Interviewer: The target is the bacterial small ribosomal subunit protein bS6, with this sequence: MTKYELTLLLPEEAEVKNIKELITILKGKIEKEDTWGKRNLAYPIKKAASAFYFHWLIDIDHGNVNELKKKLNFNEKLIRYLLLKI

The starting minibinder is: DEEVFEVIKERAREMAEIIKESGISDDLADAIEDAIEELEETGDIEGFLEKLRSIVQALANAVETEEQKRALKRVRRIFYMLMLEAQDLQ

Backbone model:
Amino acid sequence: MTKYELTLLLPEEAEVKNIKELITILKGKIEKEDTWGKRNLAYPIKKAASAFYFHWLIDIDHGNVNELKKKLNFNEKLIRYLLLKI
Amino acid sequence: DEEVFEVIKERAREMAEIIKESGISDDLADAIEDAIEELEETGDIEGFLEKLRSIVQALANAVETEEQKRALKRVRRIFYMLMLEAQDLQ
């Protein structure tokens, strides 16, 4: 298990459930959740002017990180994400 | 993209301002301003982001009061927004 910071930009708060399920399927866990709420973007991203920001501390096996990234990249609802190894 | 470049510099200036106003560390705030100048001279976005990340990590060891801890939380939030925006320059 390796610790990562995951920041998510979503168009709707409800979409976060699908990402939590993905982390569970990949045998990861969310240690801490920090919800920043809806915020205006400095400029449009994927035609969105605002987004819901989520910032999580997660544990996931290093061997599953590439699959996590792949699934996040294929998520059409996800505006943008940042995954940083701690 | 010039718009993104100006946005991330303004984000970094906001971080330095909060660090100075809260009294956490003048040296770390100055380090951010130095990083902005270096970015303007070299265009090295990856080096800039690495320096900012290191500065934010060092702030965790410098905060003492609850007010400073709240300021660090604000600084970290701005930092992650900056990192997300900087993806357009990489």

Designer: All structures and binding effects here are computer predictions, not measurements.

Interviewer: The first mutant is E85D, in the binder's fourth helix. What does the glutamate touch, and what happens?

Designer: E85 rests against the target's loop residue Y43 and hydrogen-bonds to it through the backbone. By the model, the mutant is less likely to bind than the starting design, which stays our baseline. Aspartate keeps both the charge and the interactions, so the contacts don't explain the drop.

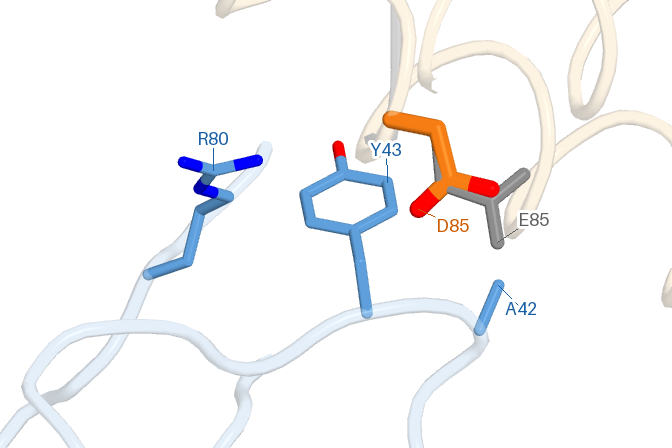
E85D near target A42, Y43 and R80, with the old side chain gray, the new one orange and target residues blue. These views use one predicted model apiece and draw its polar contacts as dashes; the discussion ignores those that don't recur across predictions.

Interviewer: What about V7A, in the first helix?

Designer: Binder V7 sits against A42 and Y43 in that same target loop. With alanine, predicted binding becomes far less likely. The smaller side chain only grazes the loop, and although binder E3, M81 and E85 pick up contacts, M83 loses target L84. Valine's bulk probably helps seat the binder.

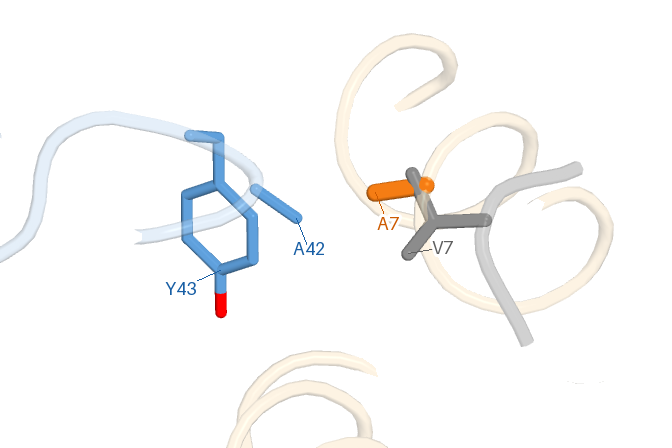
V7A beside target A42 and Y43.

Interviewer: Suppose Y80N is combined with E85D?

Designer: Binder Y80, in the fourth helix, hydrogen-bonds to target E5 and lies against E5, W36, H55 and L84, while E85 meets Y43. The model rates this mutant much less likely to bind and cannot place it reliably. Losing the broad aromatic ring is a plausible cause, but E85D already hurts alone.

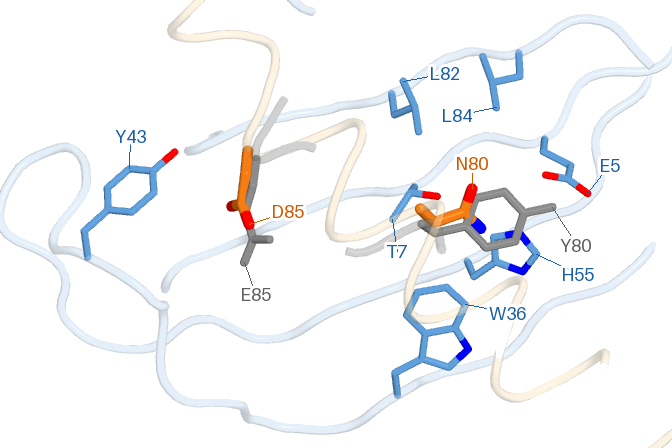
Y80N and E85D with target E5, W36, Y43, H55 and L84.

Interviewer: How does R53E with M81F fare?

Designer: Binder R53, in the third helix, leans on target L84 and hydrogen-bonds to the backbone of target K85. Binder M81, in the fourth, touches target Y53. The modelled chance of binding falls. E53 makes no lasting contact, F81 touches target R39 as well as Y53, and binder L84 loses target T7. Either swap could be responsible.

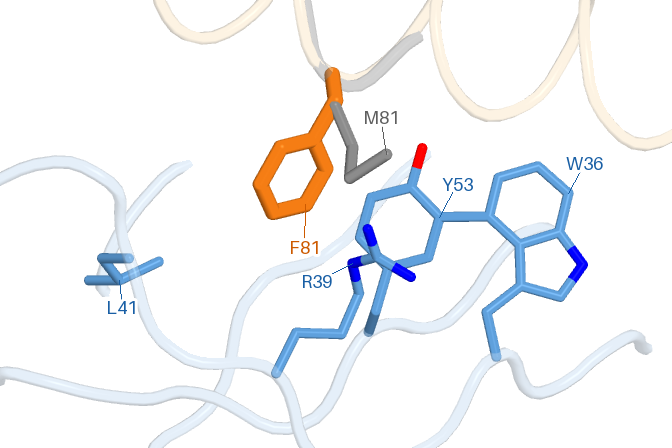
M81F near target W36, R39 and Y53.

Interviewer: And V4W together with R53M?

Designer: Binder V4, in the first helix, touches target Y43, and R53 reaches target L84 and K85. This pair is far less likely to bind, by the model, which finds no dependable arrangement for the complex. Tryptophan may crowd the loop, and methionine lacks arginine's hydrogen-bonding tip, but I can't separate those effects.

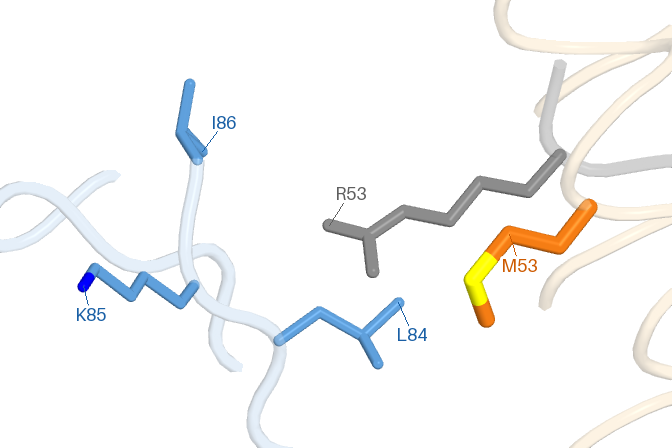
R53M beside target L84, K85 and I86.

Interviewer: What happens with E3D and R53I?

Designer: Binder E3, in the first helix, only brushes target A42 and Y43, while R53 holds the strand at target L84 and K85. The predicted likelihood of binding drops sharply. Neither new residue keeps hold of the target, and binder M83 loses target L84. I suspect R53I, since arginine has more contact to lose, though it isn't isolated here.

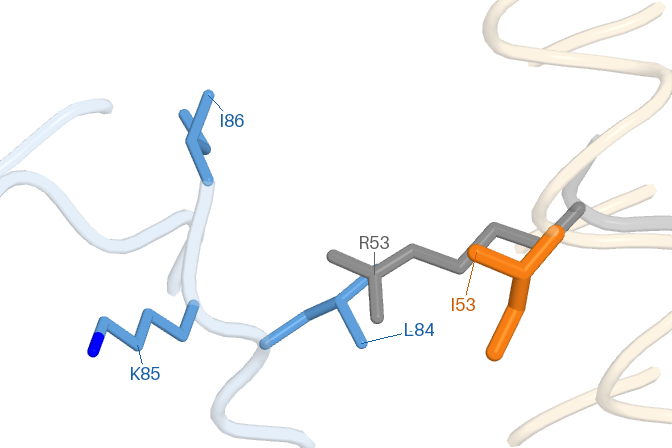
R53I beside target L84, K85 and I86.

Interviewer: Take the binder's own L84. What does L84F do?

Designer: That leucine, in the fourth helix, nestles among target T7, L9, Y53, R80, Y81 and L82, with a backbone hydrogen bond to R80. Phenylalanine makes binding much less likely in the model. It keeps the same partners, but binder Y80 no longer rests against target E5. Perhaps the rigid ring is too large for this spot and shifts the helix.

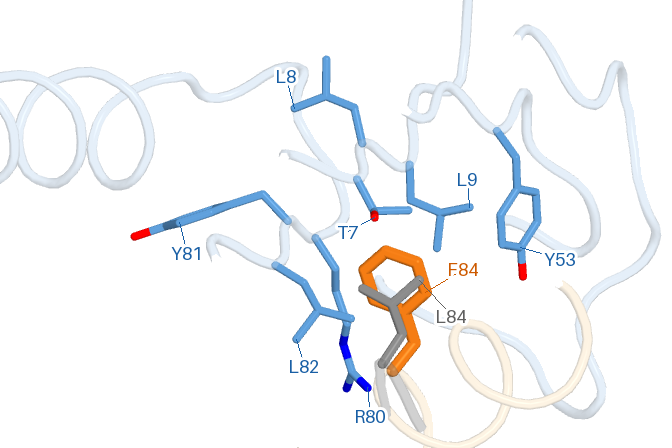
Binder L84F among target T7, L9, Y53, R80, Y81 and L82.

Interviewer: How about R76K with M81F?

Designer: Binder R76, in the fourth helix, forms a salt bridge with target E5, and M81 touches target Y53. The prediction is a mutant far less likely to bind. Lysine preserves the bridge, and F81 adds target R39 and a backbone hydrogen bond to Y53. Binder R11 replaces R77 as the like charge near R39, and binder L84 loses target T7. Both M81F mutants lose that T7 contact, hinting that the ring disturbs its neighbor, but neither isolates the swap.

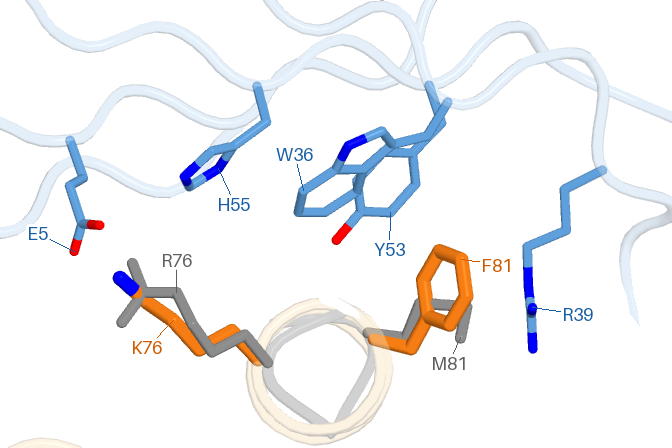
M81F and R76K with target E5, W36, R39, Y53 and H55.

Interviewer: What does V4I do on its own?

Designer: Binder V4 lies against target Y43, and isoleucine there is less likely to bind, by the model. It still touches Y43, so the contacts offer no explanation. There may be little room for the extra carbon.

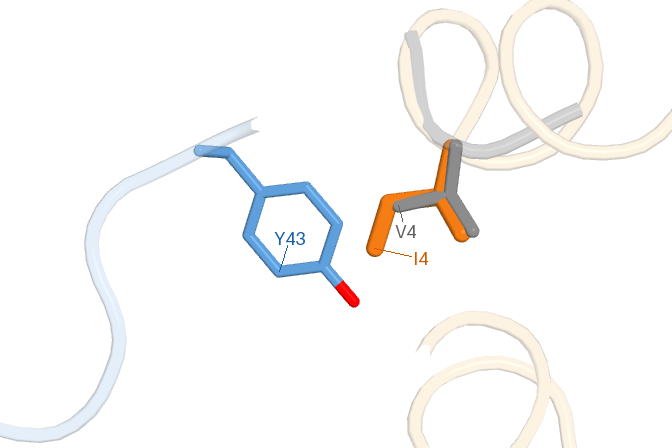
V4I beside target Y43.

Interviewer: And R53L on its own?

Designer: It replaces the binder arginine that touches target L84 and bonds to the K85 backbone. The model puts binding at far less likely. Leucine fails to engage the target, and binder M83 loses target L84 too. This isolates the position and suggests that arginine's reach and hydrogen bond secure this edge, consistent with the earlier mutants that remove it.

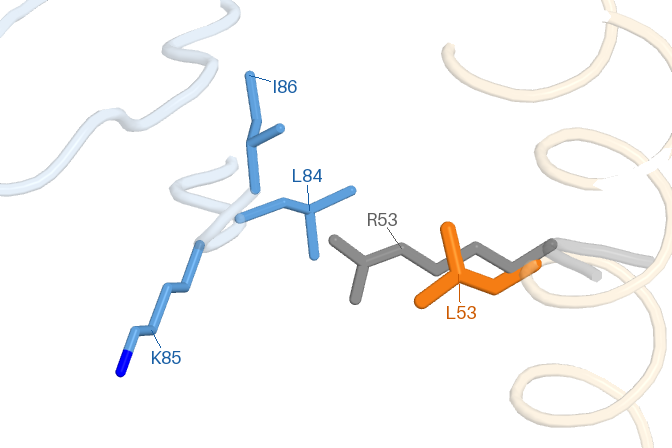
R53L beside target L84, K85 and I86.

Interviewer: What about D88P, near the end of the fourth helix?

Designer: Binder D88 hydrogen-bonds to target Y43 and forms a salt bridge with target R80. This mutant is more likely to bind, by the model, and becomes the baseline. Proline gives up both polar interactions and simply rests against R80, so the contacts don't readily explain the gain. Exposed polar pairs can be worth little in water, and proline may usefully restrain the end of the helix.

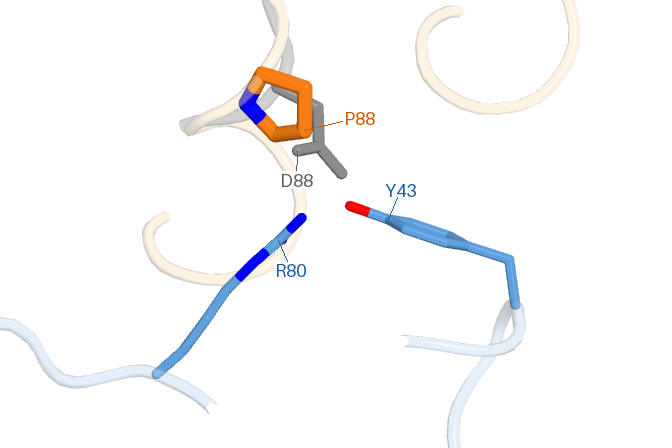
D88P near target Y43 and R80.

Interviewer: With P88 in place, how do M81E and Q87L behave?

Designer: Binder M81 touches target Y53, and Q87, further along the helix, hydrogen-bonds to the backbone of target Y81. Together the swaps leave predicted binding much less likely. E81 touches target W36, R39 and Y53, both E81 and binder E85 form salt bridges with R39, and L87 makes a backbone hydrogen bond to target R80. But the bond to Y81 goes, as do binder R53's bond to target K85 and E85's packing against Y43. The new charge pairs may draw the binder out of position.

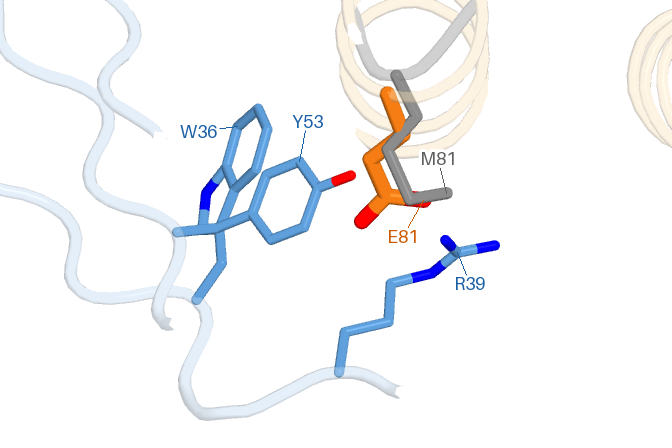
M81E near target W36, R39 and Y53.

Interviewer: What if R53A is paired with R76Y?

Designer: Binder R53 meets target L84 and K85, and R76 pairs with target E5. Without them, the modelled odds of binding fall steeply. Neither replacement maintains a target contact. Losing R53 could be enough, judging from R53L, so this says little about tyrosine.

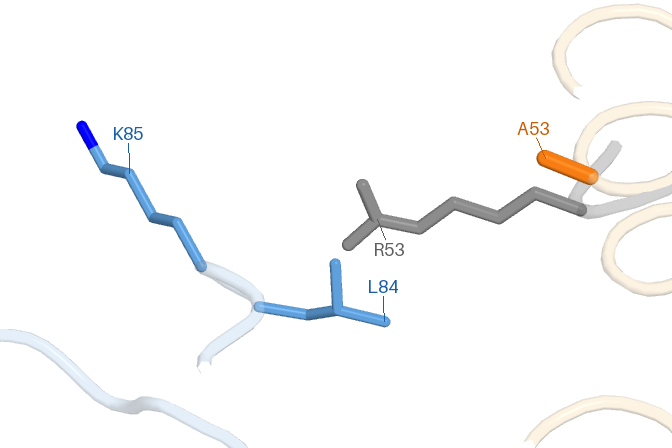
R53A beside target L84 and K85.

Interviewer: How does E85I turn out?

Designer: Binder E85 has its packing and backbone hydrogen bond with target Y43. The isoleucine mutant comes out far less likely to bind in the model. It retains both interactions and adds target A42, so the contacts don't account for that. Isoleucine and aspartate are both shorter than glutamate and less suited to a helix, which might matter here.

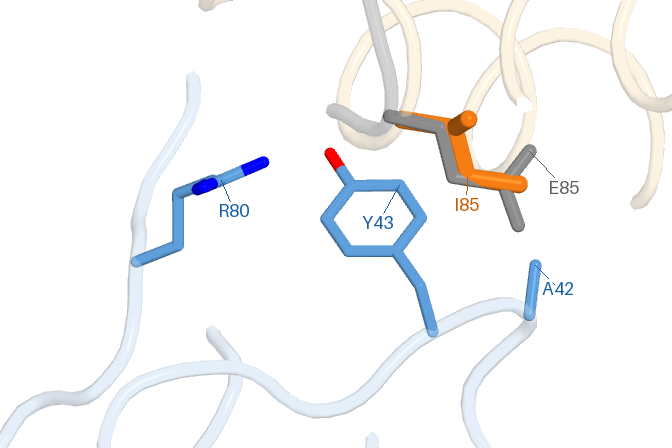
E85I near target A42, Y43 and R80.

Interviewer: And R76Q alone?

Designer: It replaces the binder arginine that bridges to target E5. By the model, binding is about as likely as before, and the baseline keeps R76. Glutamine makes no persistent target contact, so the bridge appears dispensable. That also casts more suspicion on M81F in its pairing with R76K.

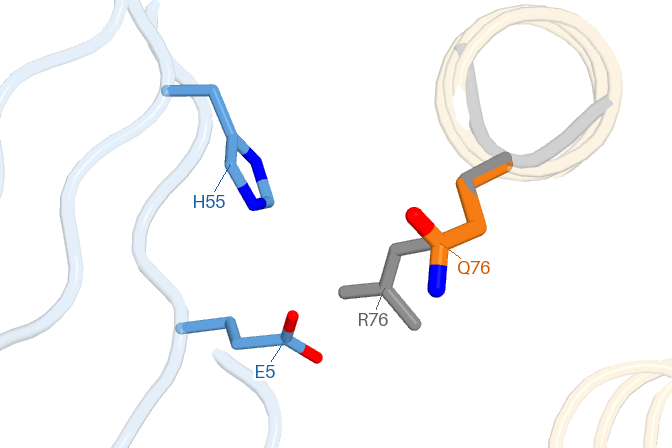
R76Q near target E5 and H55.

Interviewer: What comes of E85K with P88F?

Designer: Binder E85 lies against target Y43, and P88 against target R80. The mutant is predicted to be much less likely to bind, with no trustworthy placement on the target. Lysine brings positive charge toward an arginine-bearing surface, and phenylalanine adds bulk, so either could be at fault.

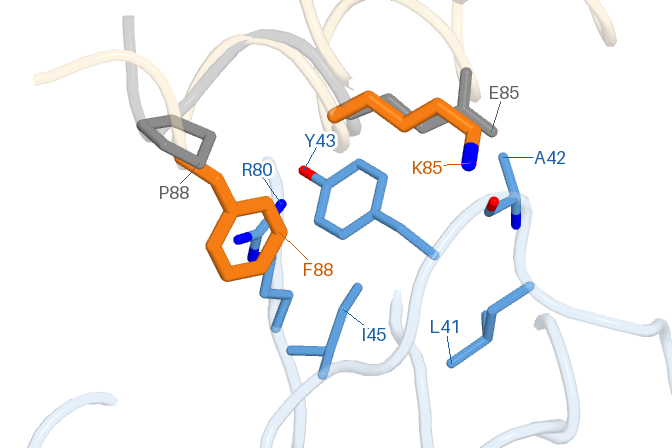
P88F and E85K laid onto the baseline's pose, near target A42, Y43 and R80.

Interviewer: How about V4W with E85Y?

Designer: Binder V4 and E85 both touch target Y43. With the two aromatics, the model considers binding far less likely. Both still touch Y43, Y85 also contacts target A42 and bonds to its backbone, and binder Q87 gains a backbone hydrogen bond to target R80. However, P88 loses R80. Large rings may crowd the loop, though neither swap is isolated.

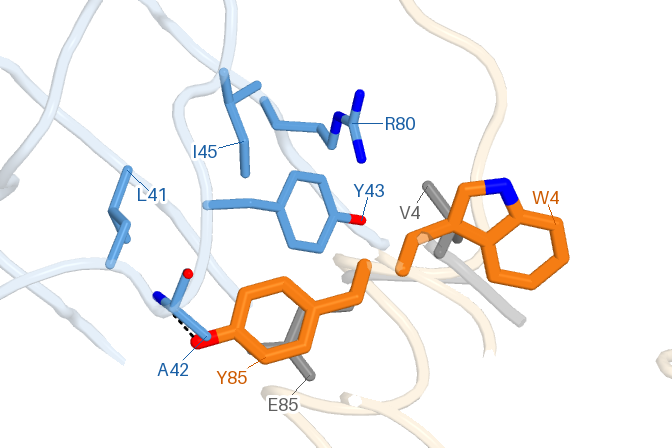
E85Y and V4W near target A42, Y43 and R80.

Interviewer: And I36V with M81I?

Designer: Binder I36, in the second helix, has no regular contact with the target, while M81 touches target Y53. The chance of binding rises, by the model, and both swaps enter the baseline. V36 stays out of the interface, and I81 touches target R39 as well as Y53. Phenylalanine and glutamate reach R39 too, so that contact alone is no explanation. Isoleucine's compact, nonpolar shape may fit better, or V36 may help through the binder's fold.

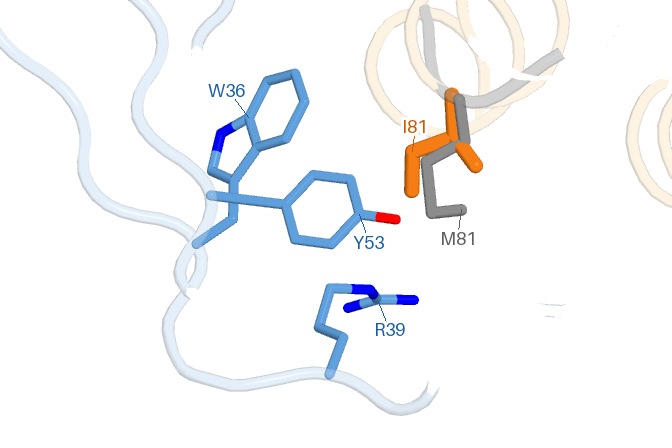
M81I near target W36, R39 and Y53.

Interviewer: Which design is best overall?

Designer: That last mutant, carrying I36V, M81I and D88P. By the model, it is far more likely to bind than the start, and its interface is predicted with confidence. Its sequence is: DEEVFEVIKERAREMAEIIKESGISDDLADAIEDAVEELEETGDIEGFLEKLRSIVQALANAVETEEQKRALKRVRRIFYILMLEAQPLQ

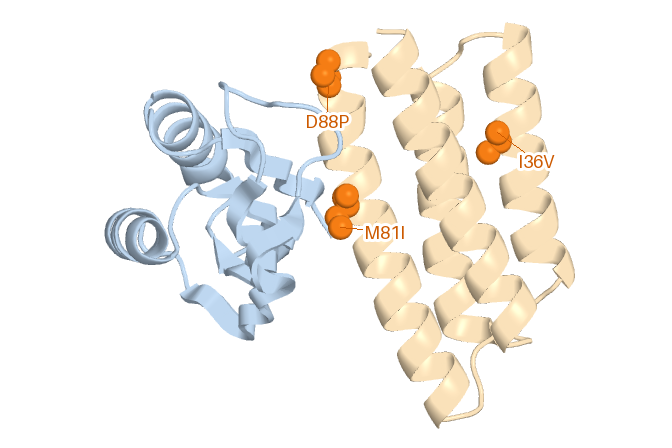
The final complex, with the target pale blue, the binder pale orange and side chains that differ from the start as orange spheres.

Interviewer: So what does this target want from a binder?

Designer: The predictions favor a helix laid across the target's strands, with closely fitted side chains. Binder position 84 prefers leucine to phenylalanine in the patch around target T7, L9 and L82. Binder Y80 spreads over target E5, W36 and H55, though its only replacement comes with another swap. Isoleucine at binder 81 suits target R39 and Y53, at least alongside V36, and binder M83 covers target L82 and L84.

At one edge, the predictions favor arginine at binder 53, reaching the target's K85 backbone. At the loop holding target A42 and Y43, they favor valines at binder 4 and 7 and glutamate at 85. Proline at binder 88 does better than aspartate beside target R80, while the salt bridge from binder 76 seems optional.

They argue against removing binder R53, shrinking V7, enlarging V4 or L84, and replacing E85. Above all, avoid judging a swap by the contacts it adds, since several mutants gain hydrogen bonds or salt bridges and are still predicted to be far less likely to bind.